Reshaping a nanobody against a bacterial cupin domain protein

The starting design is a nanobody (VHH) that sits against a bacterial cupin domain protein using all three of its CDR loops.

Target sequence: MGAAATRPYLVRHLRDAAVVACPCGVSHRIFTRADTPVANLHVTEITDSRKHFHRKSSEYYYILEGSGHMELGDDVIPVEPGTAVIIPPGTAHRAYGNLKALIVVIPAAEHGDEYFADAGQGPAQTR

Starting nanobody: EVQLQASGGGLVQAGGSLRLSCAASGSDFKIFVSAWYRQSPGKERELVAKSTKFFKYYADSVKGRFTISNDAAKNTVDLQMNSLKPEDTAVYYCNALVVIFDGDDWESADVWGQGTQVTVSS

In silico complex, binder last:
């Protein structure tokens, strides 16, 4: 038995999550593909994300705090705490304002599965 | 380059208060996560308080006594420490996760300040 037996569950507090910062905000990456291929679970603080889409994964947003807007395809909607959004693969989306959101990505995000809608450039860098 | 400088440490009697301040300086940057850590002799460094725009965390040992606050205009992160106890004696370190802008490019950096000694006498 080389590795310890896998527990039937994983527990991780937000304070211990890997943190990624960019001009768009801060993502607390609580569970990622490194933990399971099933889904990412993030809490993300968003000022302005670049409009993008995924080819493989769906995203669920649940707004925890703050206020702002989401671009969903050609539509712009206001969002507030309690707003939930399902974004299927292929739908370009952007969030902006001052938002704290729970984001679930299903299946767990593969590196390179992020494409920018506005610049004609290739997939976003995952670093 | 971004540098952090912690100040405000010193000697205080138990029950007293101190305010630590951490000043960030450098070219074209923004702070996204601020934190204070402490390290007592012979112990590992521990997180005391962490702050983002929407989230604040305090270690159980300091909850209700310490308050982290930010001043974006001054690029400072303060730690107000009230009702101090001898077990709060430690070297305190500030830490920040920043984004540094260079023209059209950017990068993130995890930056640490030098420690400031806090000593609480009984």
């Amino acid at each position: 038995m080389g590795a310890a037996a896998t527990r039937p569950y994983l527990v991780r507090h937000l304070r211990d999550a890997a943190v990624v910062a960019c001009p768009c905000g801060v993502s607390h990456r609580i569970f990622t593909r490194a933990d399971t291929p099933v889904a990412n679970l993030h809490v993300t603080e968003i000022t302005d994300s670049r409009k993008h889409f995924h080819r493989k994964s769906s995203e669920y947003y649940y707004i925890l705090e703050g206020s702002g807007h989401m671009e969903l395809g050609d539509d712009v909607i206001p969002v507030e705490p309690g707003t939930a959004v399902i974004i299927p693969p292929g739908t370009a989306h952007r969030a902006y304002g001052n938002l704290k959101a729970l984001i679930v990505v299903i299946p767990a995000a593969e590196h390179g599965d992020e494409y920018f809608a506005d610049a004609g450039q290739g997939p976003a860098q995952t670093r | 380059e971004v540098q952090l400088q912690a100040s405000g440490g010193g000697l205080v009697q138990a029950g007293g208060s101190l305010r630590l301040s951490c000043a960030a300086s450098g070219s074209d940057f923004k702070i996204f996560v601020s934190a204070w850590y402490r390290q007592s002799p012979g112990k590992e460094r521990e997180l005391v308080a962490k702050s983002t725009k929407f989230f604040k965390y305090y270690a159980d040992s300091v909850k209700g006594r310490f308050t982290i606050s930010n001043d974006a205009a001054k690029n400072t992160v303060d730690l107000q420490m009230n009702s101090l106890k001898p077990e709060d004696t430690a070297v305190y370190y500030c830490n920040a996760l920043v984004v540094i802008f260079d023209g059209d490019d950017w990068e993130s950096a995890d930056v640490w300040g030098q420690g400031t000694q806090v000593t609480v006498s009984s």

Residues are numbered sequentially along each chain, not by an antibody scheme. All structures and outcomes here are computed, and none has been confirmed by experiment.

CDR1 and CDR3 cover a largely nonpolar stretch of the target from V19 to V26, which includes the loop residue P23. The binder's F32, V33, L97, V99, F101 and W106 all rest there. CDR2 meets a more polar surface. The binder's T52, K53 and F54 gather around target E45 and N98, while its K50, F55 and Y57 reach the helical target residues L14 and R15. Each variant is made from the best design so far, the incumbent, and compared with it.

The first variant is F32K+F54K. In the binder, F32 lies over target A21, P23, G25 and V26, and F54 lies against target E45, E65, N98, L99 and K100. The pair is favored by the calculation and becomes the incumbent. K32 keeps A21 and V26 and hydrogen bonds to the backbone of C22. K54 still fills most of its site, bonding to N98 and, through its own backbone, to E45 and K100. Lysine offers a nonpolar stem with a polar tip, which may suit both sites, though the gain cannot be divided between them.

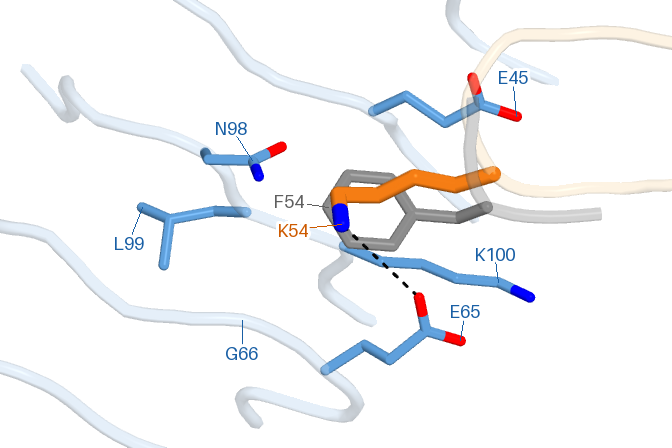
F54K beside target E45, E65, N98, L99 and K100, with the old side chain gray, the new one orange and target residues blue. Dashes in these pictures mark polar contacts in a single prediction; a bond that most other predictions lack is treated as absent in the text.

F101Y+S108D alters CDR3, where F101 rests on target P23 and S108 only grazes target A21. The prediction is essentially unchanged, and the incumbent stays. Y101 covers P23 as before and D108 hydrogen bonds to the backbone of A21, while the binder's K53 loses its backbone bond to target E45. A new hydrogen bond need not bring a net gain.

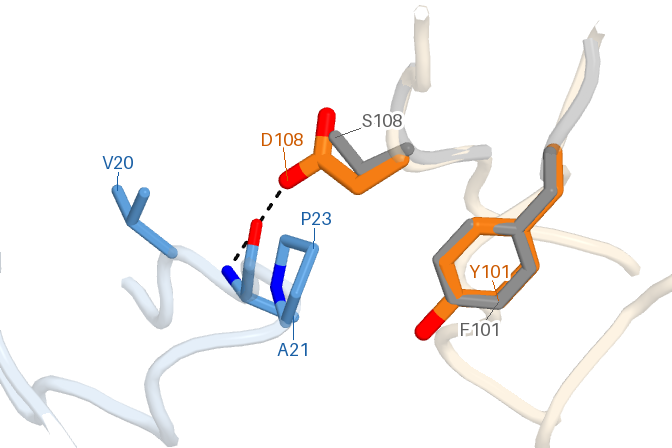
S108D and F101Y with target V20, A21 and P23.

F55G+S108G removes two side chains: F55, which now touches target L14 and R15, and S108, at the edge of target A21. This variant comes out far behind in the prediction, with no reliable placement on the target. Losing the large nonpolar group over L14 is a plausible cause, although glycines can also loosen the loops that hold them.

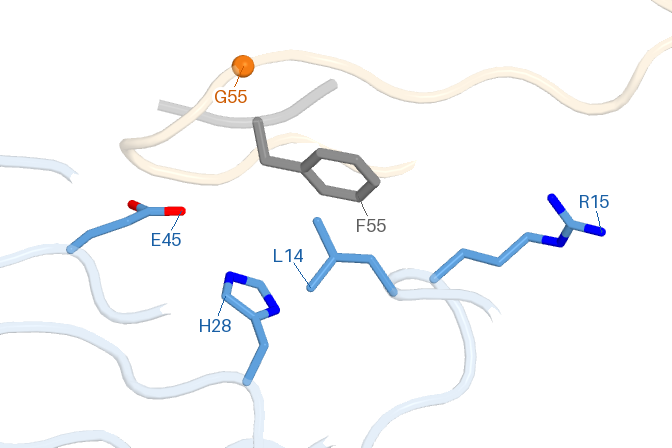
F55G, overlaid on the incumbent's pose, with target L14, R15, H28 and E45.

F55L+D110N puts leucine in place of that same ring on target L14 and R15, and neutralizes an aspartate with no lasting target contact. The modelled interaction gets stronger, and both substitutions are carried forward. L55 keeps L14 and reaches target H28 and K100, although the backbone bonds from binder K53 to E45 and from binder K54 to K100 disappear. A branched side chain may fit this spot better than a flat ring. N110 stays away from the target, but an indirect contribution remains possible.

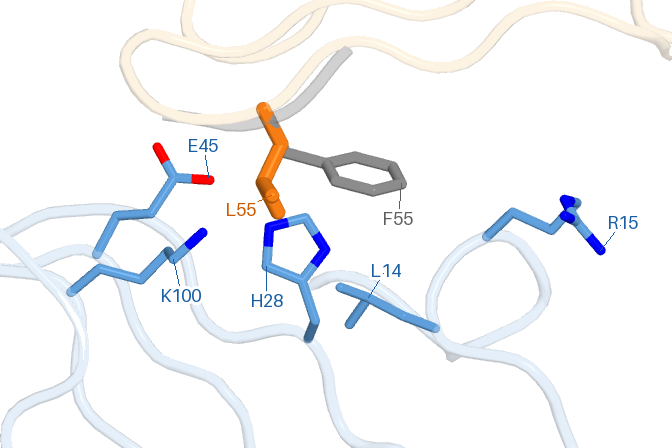
F55L with target L14, R15, H28, E45 and K100.

K50V+K54L replaces two CDR2 lysines with nonpolar residues. K50 hydrogen bonds to the backbone of target R15, and K54 lies among target E45, N98, L99 and K100. The calculation strongly disfavors the pair and settles on no trustworthy pose. Valine cannot make the bond to R15, which may matter more than lost polarity at 54, where the starting design managed with phenylalanine.

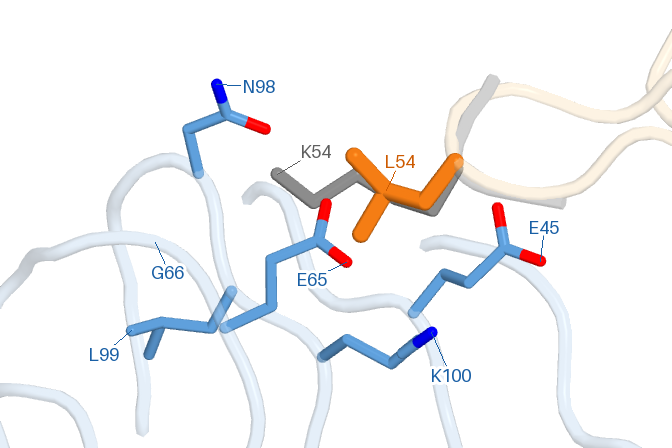
K54L, overlaid on the incumbent's pose, with target E45, E65, N98, L99 and K100.

In T52D+F101Y, the threonine being replaced hydrogen bonds to target E45, and the phenylalanine covers target P23. The variant is predicted to destabilize the complex greatly, leaving its geometry uncertain. Y101 was tolerated earlier, so suspicion falls on D52. It exchanges a hydroxyl donor for a negative charge right beside a glutamate.

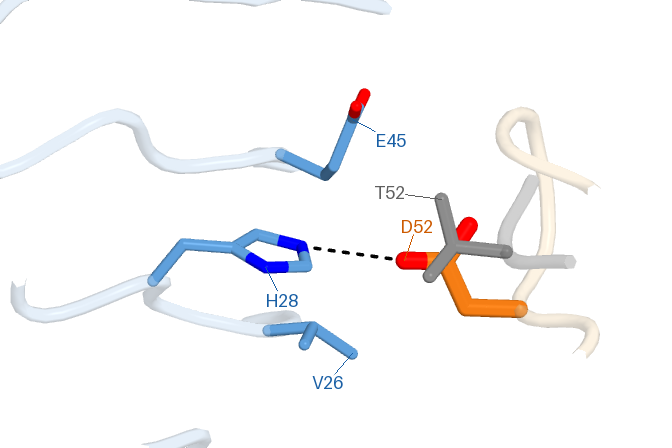
T52D with target V26, H28 and E45.

V33P+L97F changes the binder's V33, which touches target V26, and L97, which touches target V19 and A21. It falls far behind in the prediction, and no dependable binding mode emerges. Proline removes a backbone NH and may distort the end of CDR1, while phenylalanine may be too bulky against the target strand. Either could be enough.

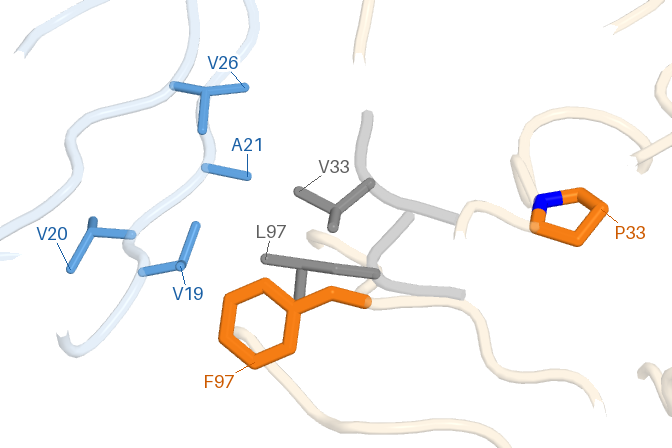
L97F and V33P, overlaid on the incumbent's pose, with target V19, V20, A21 and V26.

K54G+L55G strips adjacent CDR2 side chains, K54 from target E45, N98, L99 and K100, and L55 from target L14, H28 and K100. The modelled interaction gets weaker. G54 makes backbone hydrogen bonds to E45 and K100, but the side-chain packing is gone and G55 holds no contact. The backbone seems able to locate this loop without replacing the surface that its side chains bury.

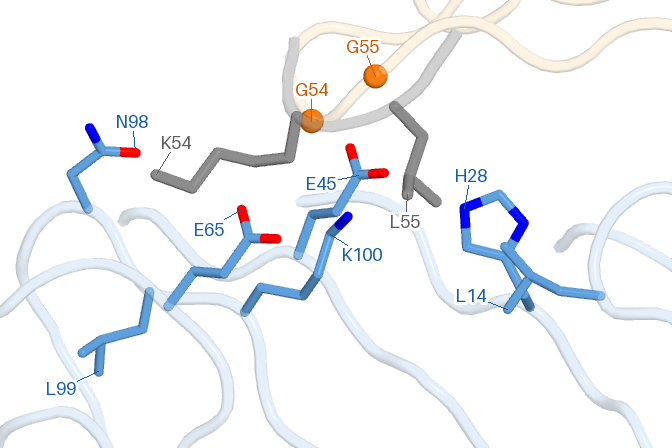
K54G and L55G with target L14, H28, E45, E65, N98, L99 and K100.

L55Q+Y57S introduces polar residues where L55 meets target L14, H28 and K100 and where Y57 lies along target R15. The calculation disfavors it. Neither new residue keeps hold of the target, and the nanobody shifts, losing the bonds from its K50 to R15 and its T52 to E45. New contacts, including a salt bridge from binder D104 to target R50, do not compensate. Packing at 55 and 57 probably helps keep CDR2 seated.

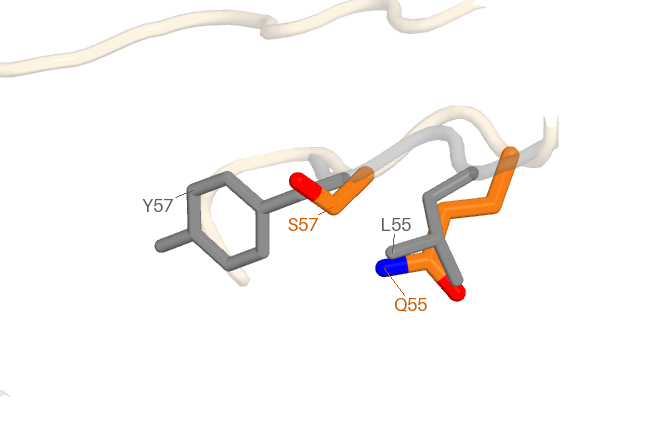
L55Q and Y57S, with the incumbent overlaid on the variant's pose and no target residue near enough to draw.

K54F+L55D restores phenylalanine at the site around target E45 and N98, and puts an acid where L55 touches target L14, H28 and K100. The prediction comes out about level, so the incumbent is kept. F54 regains contact with E65, and binder K53 bonds to E45 and N98 again. D55 forms a salt bridge with K100 but sits close to the like charges of E45 and E65. Gains and penalties may be cancelling.

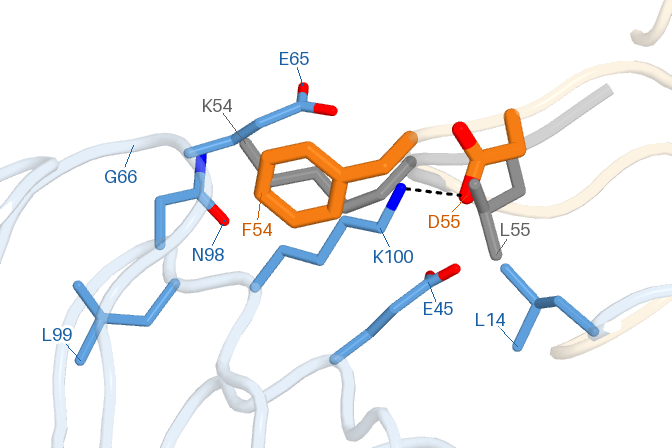
K54F and L55D with target L14, E45, E65, N98, L99 and K100.

K32F+W106Y targets the binder's grip around P23. In the incumbent, K32 touches target A21 and V26 and bonds to the backbone of C22 and P23, while W106 lies against C22, P23 and R127. The pair is predicted to destabilize the complex. F32 packs broadly but cannot make those hydrogen bonds, and the smaller Y106 no longer reaches R127. Either loss could account for the result.

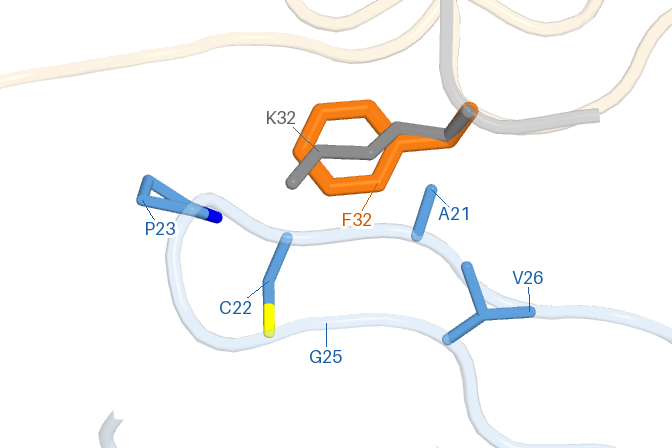
K32F with target A21, C22, P23, G25 and V26.

K50Q+Y57N changes both binder residues that engage target R15, K50 at its backbone and Y57 by packing. The modelled interaction gets much weaker, and the nanobody cannot be placed with any certainty. Glutamine can donate a hydrogen bond but lacks lysine's reach and charge, and asparagine offers little nonpolar surface. Together they probably release R15.

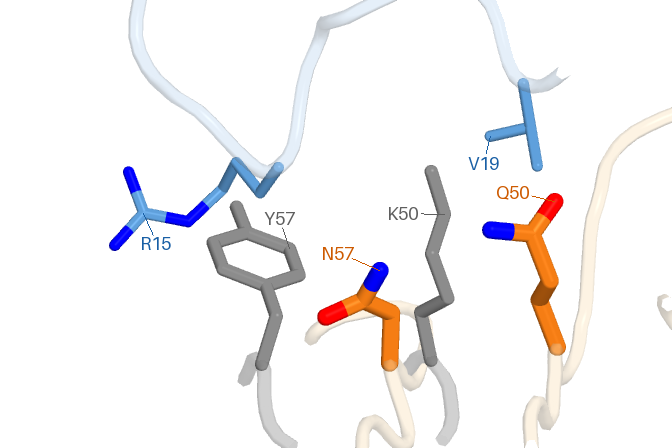
K50Q and Y57N with target R15 and V19.

K54N+L97G shortens K54, at target E45, N98, L99 and K100, and removes the leucine that covers target V19 and A21. This variant is heavily disfavored, with no credible pose. Even glycine at 54 left a recognizable complex, so the gap at 97 is the likelier problem, though it is not tested alone.

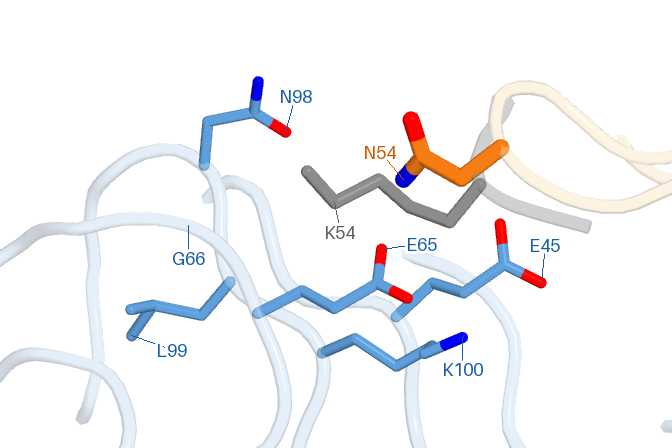
K54N with target E45, E65, N98, L99 and K100.

K32V+K50D replaces two lysines that bond to target backbone, K32 at C22 and P23 and K50 at R15. It comes out far behind, again without a well-defined complex. Neither new side chain can donate those bonds, and aspartate would presumably be unwelcome near a backbone carbonyl. Valine, glutamine and aspartate at 50 have now all accompanied large predicted losses, although always with a second substitution.

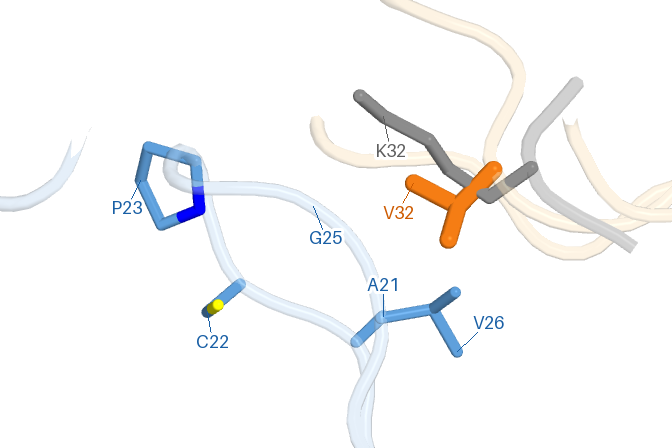
K32V with target A21, C22, P23, G25 and V26.

L55I+Y57V places branched nonpolar residues where L55 meets target L14, H28 and K100 and Y57 meets target R15. The calculation finds little difference, and the incumbent stands. I55 keeps leucine's partners and adds E45, and V57 still packs against R15, while binder K63 comes near that arginine's like charge. Position 57 apparently can do without an aromatic ring if some nonpolar contact remains.

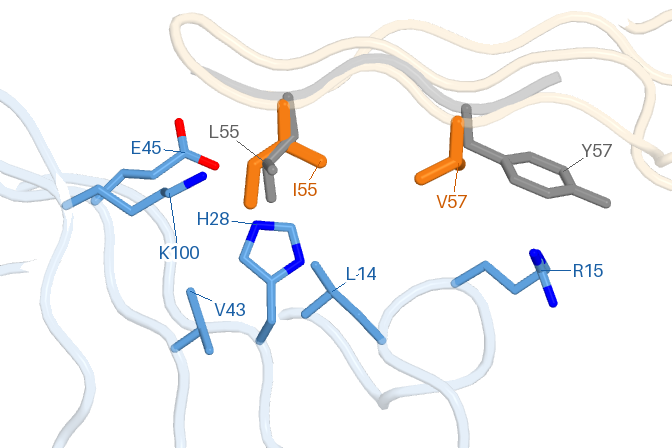
L55I and Y57V with target L14, R15, H28, V43, E45 and K100.

Y57W+S108F enlarges both Y57, on target R15, and S108, which just brushes target A21. A large destabilization is predicted, and the model offers no convincing arrangement. Crowding at either site is possible, but there are no contacts from which to judge.

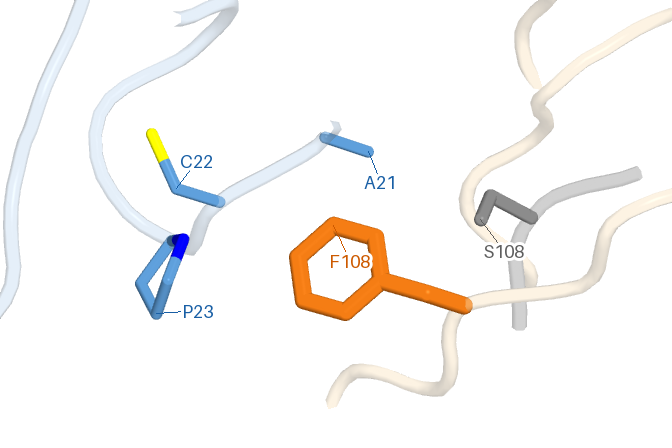
S108F with target A21, C22 and P23.

K54F+D102F returns phenylalanine to the site where K54 meets target E45, N98, L99 and K100, and replaces a CDR3 aspartate that has no stable target contact. The variant comes out ahead in the prediction and becomes the incumbent. F54 keeps the backbone bond to E45 and extends its packing to E65, and binder K53 again bonds to E45 and N98. F102 stays off the target. The contacts point toward F54, here with L55 as its neighbor, but an indirect effect of F102 cannot be excluded.

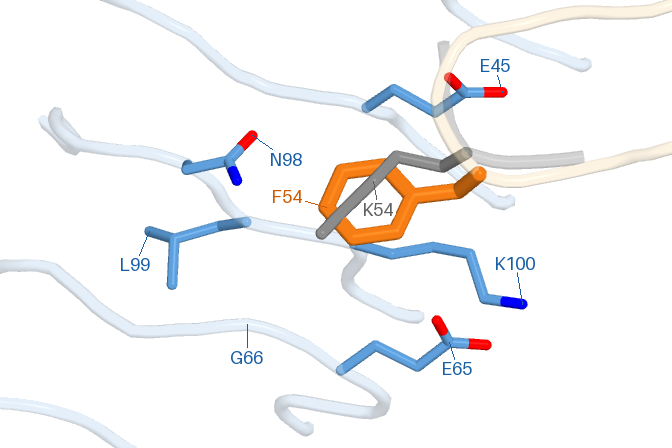
K54F with target E45, E65, N98, L99 and K100.

This last incumbent is the best design overall. It differs from the start by F32K+F55L+D102F+D110N, with position 54 back at phenylalanine. It comes out far ahead of the starting design in the prediction, though confidence in its modelled interface is only moderate.

Final nanobody: EVQLQASGGGLVQAGGSLRLSCAASGSDFKIKVSAWYRQSPGKERELVAKSTKFLKYYADSVKGRFTISNDAAKNTVDLQMNSLKPEDTAVYYCNALVVIFFGDDWESANVWGQGTQVTVSS

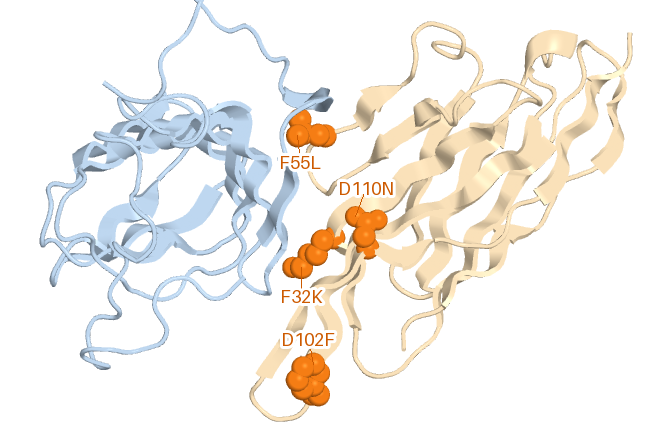
The whole final complex, with the target pale blue, the binder pale orange and side chains that differ from the start as orange spheres.

The predictions favor a binder that holds two regions of this target together. Over target V19 to V26, they favor nonpolar cover from binder V33, L97 and V99, an aromatic ring at 101, tryptophan at 106, and a lysine at 32 that can both pack and reach the target backbone. Around target E45 and N98, they favor a hydrogen-bond donor such as T52, the bonds made by K53, and a large side chain at 54, with phenylalanine in the best design. Toward target L14 and R15, they favor lysine at 50, leucine or isoleucine at 55, and tyrosine or valine at 57.

The changes to avoid, judged always from paired substitutions, are replacing K50, placing an acid at 52 beside target E45, and cutting packing residues at 54, 55 or 97 down to glycine. Small polar residues at 57, proline at 33 and bulkier rings at 57, 97 or 108 also appear only in variants that the calculation disfavors.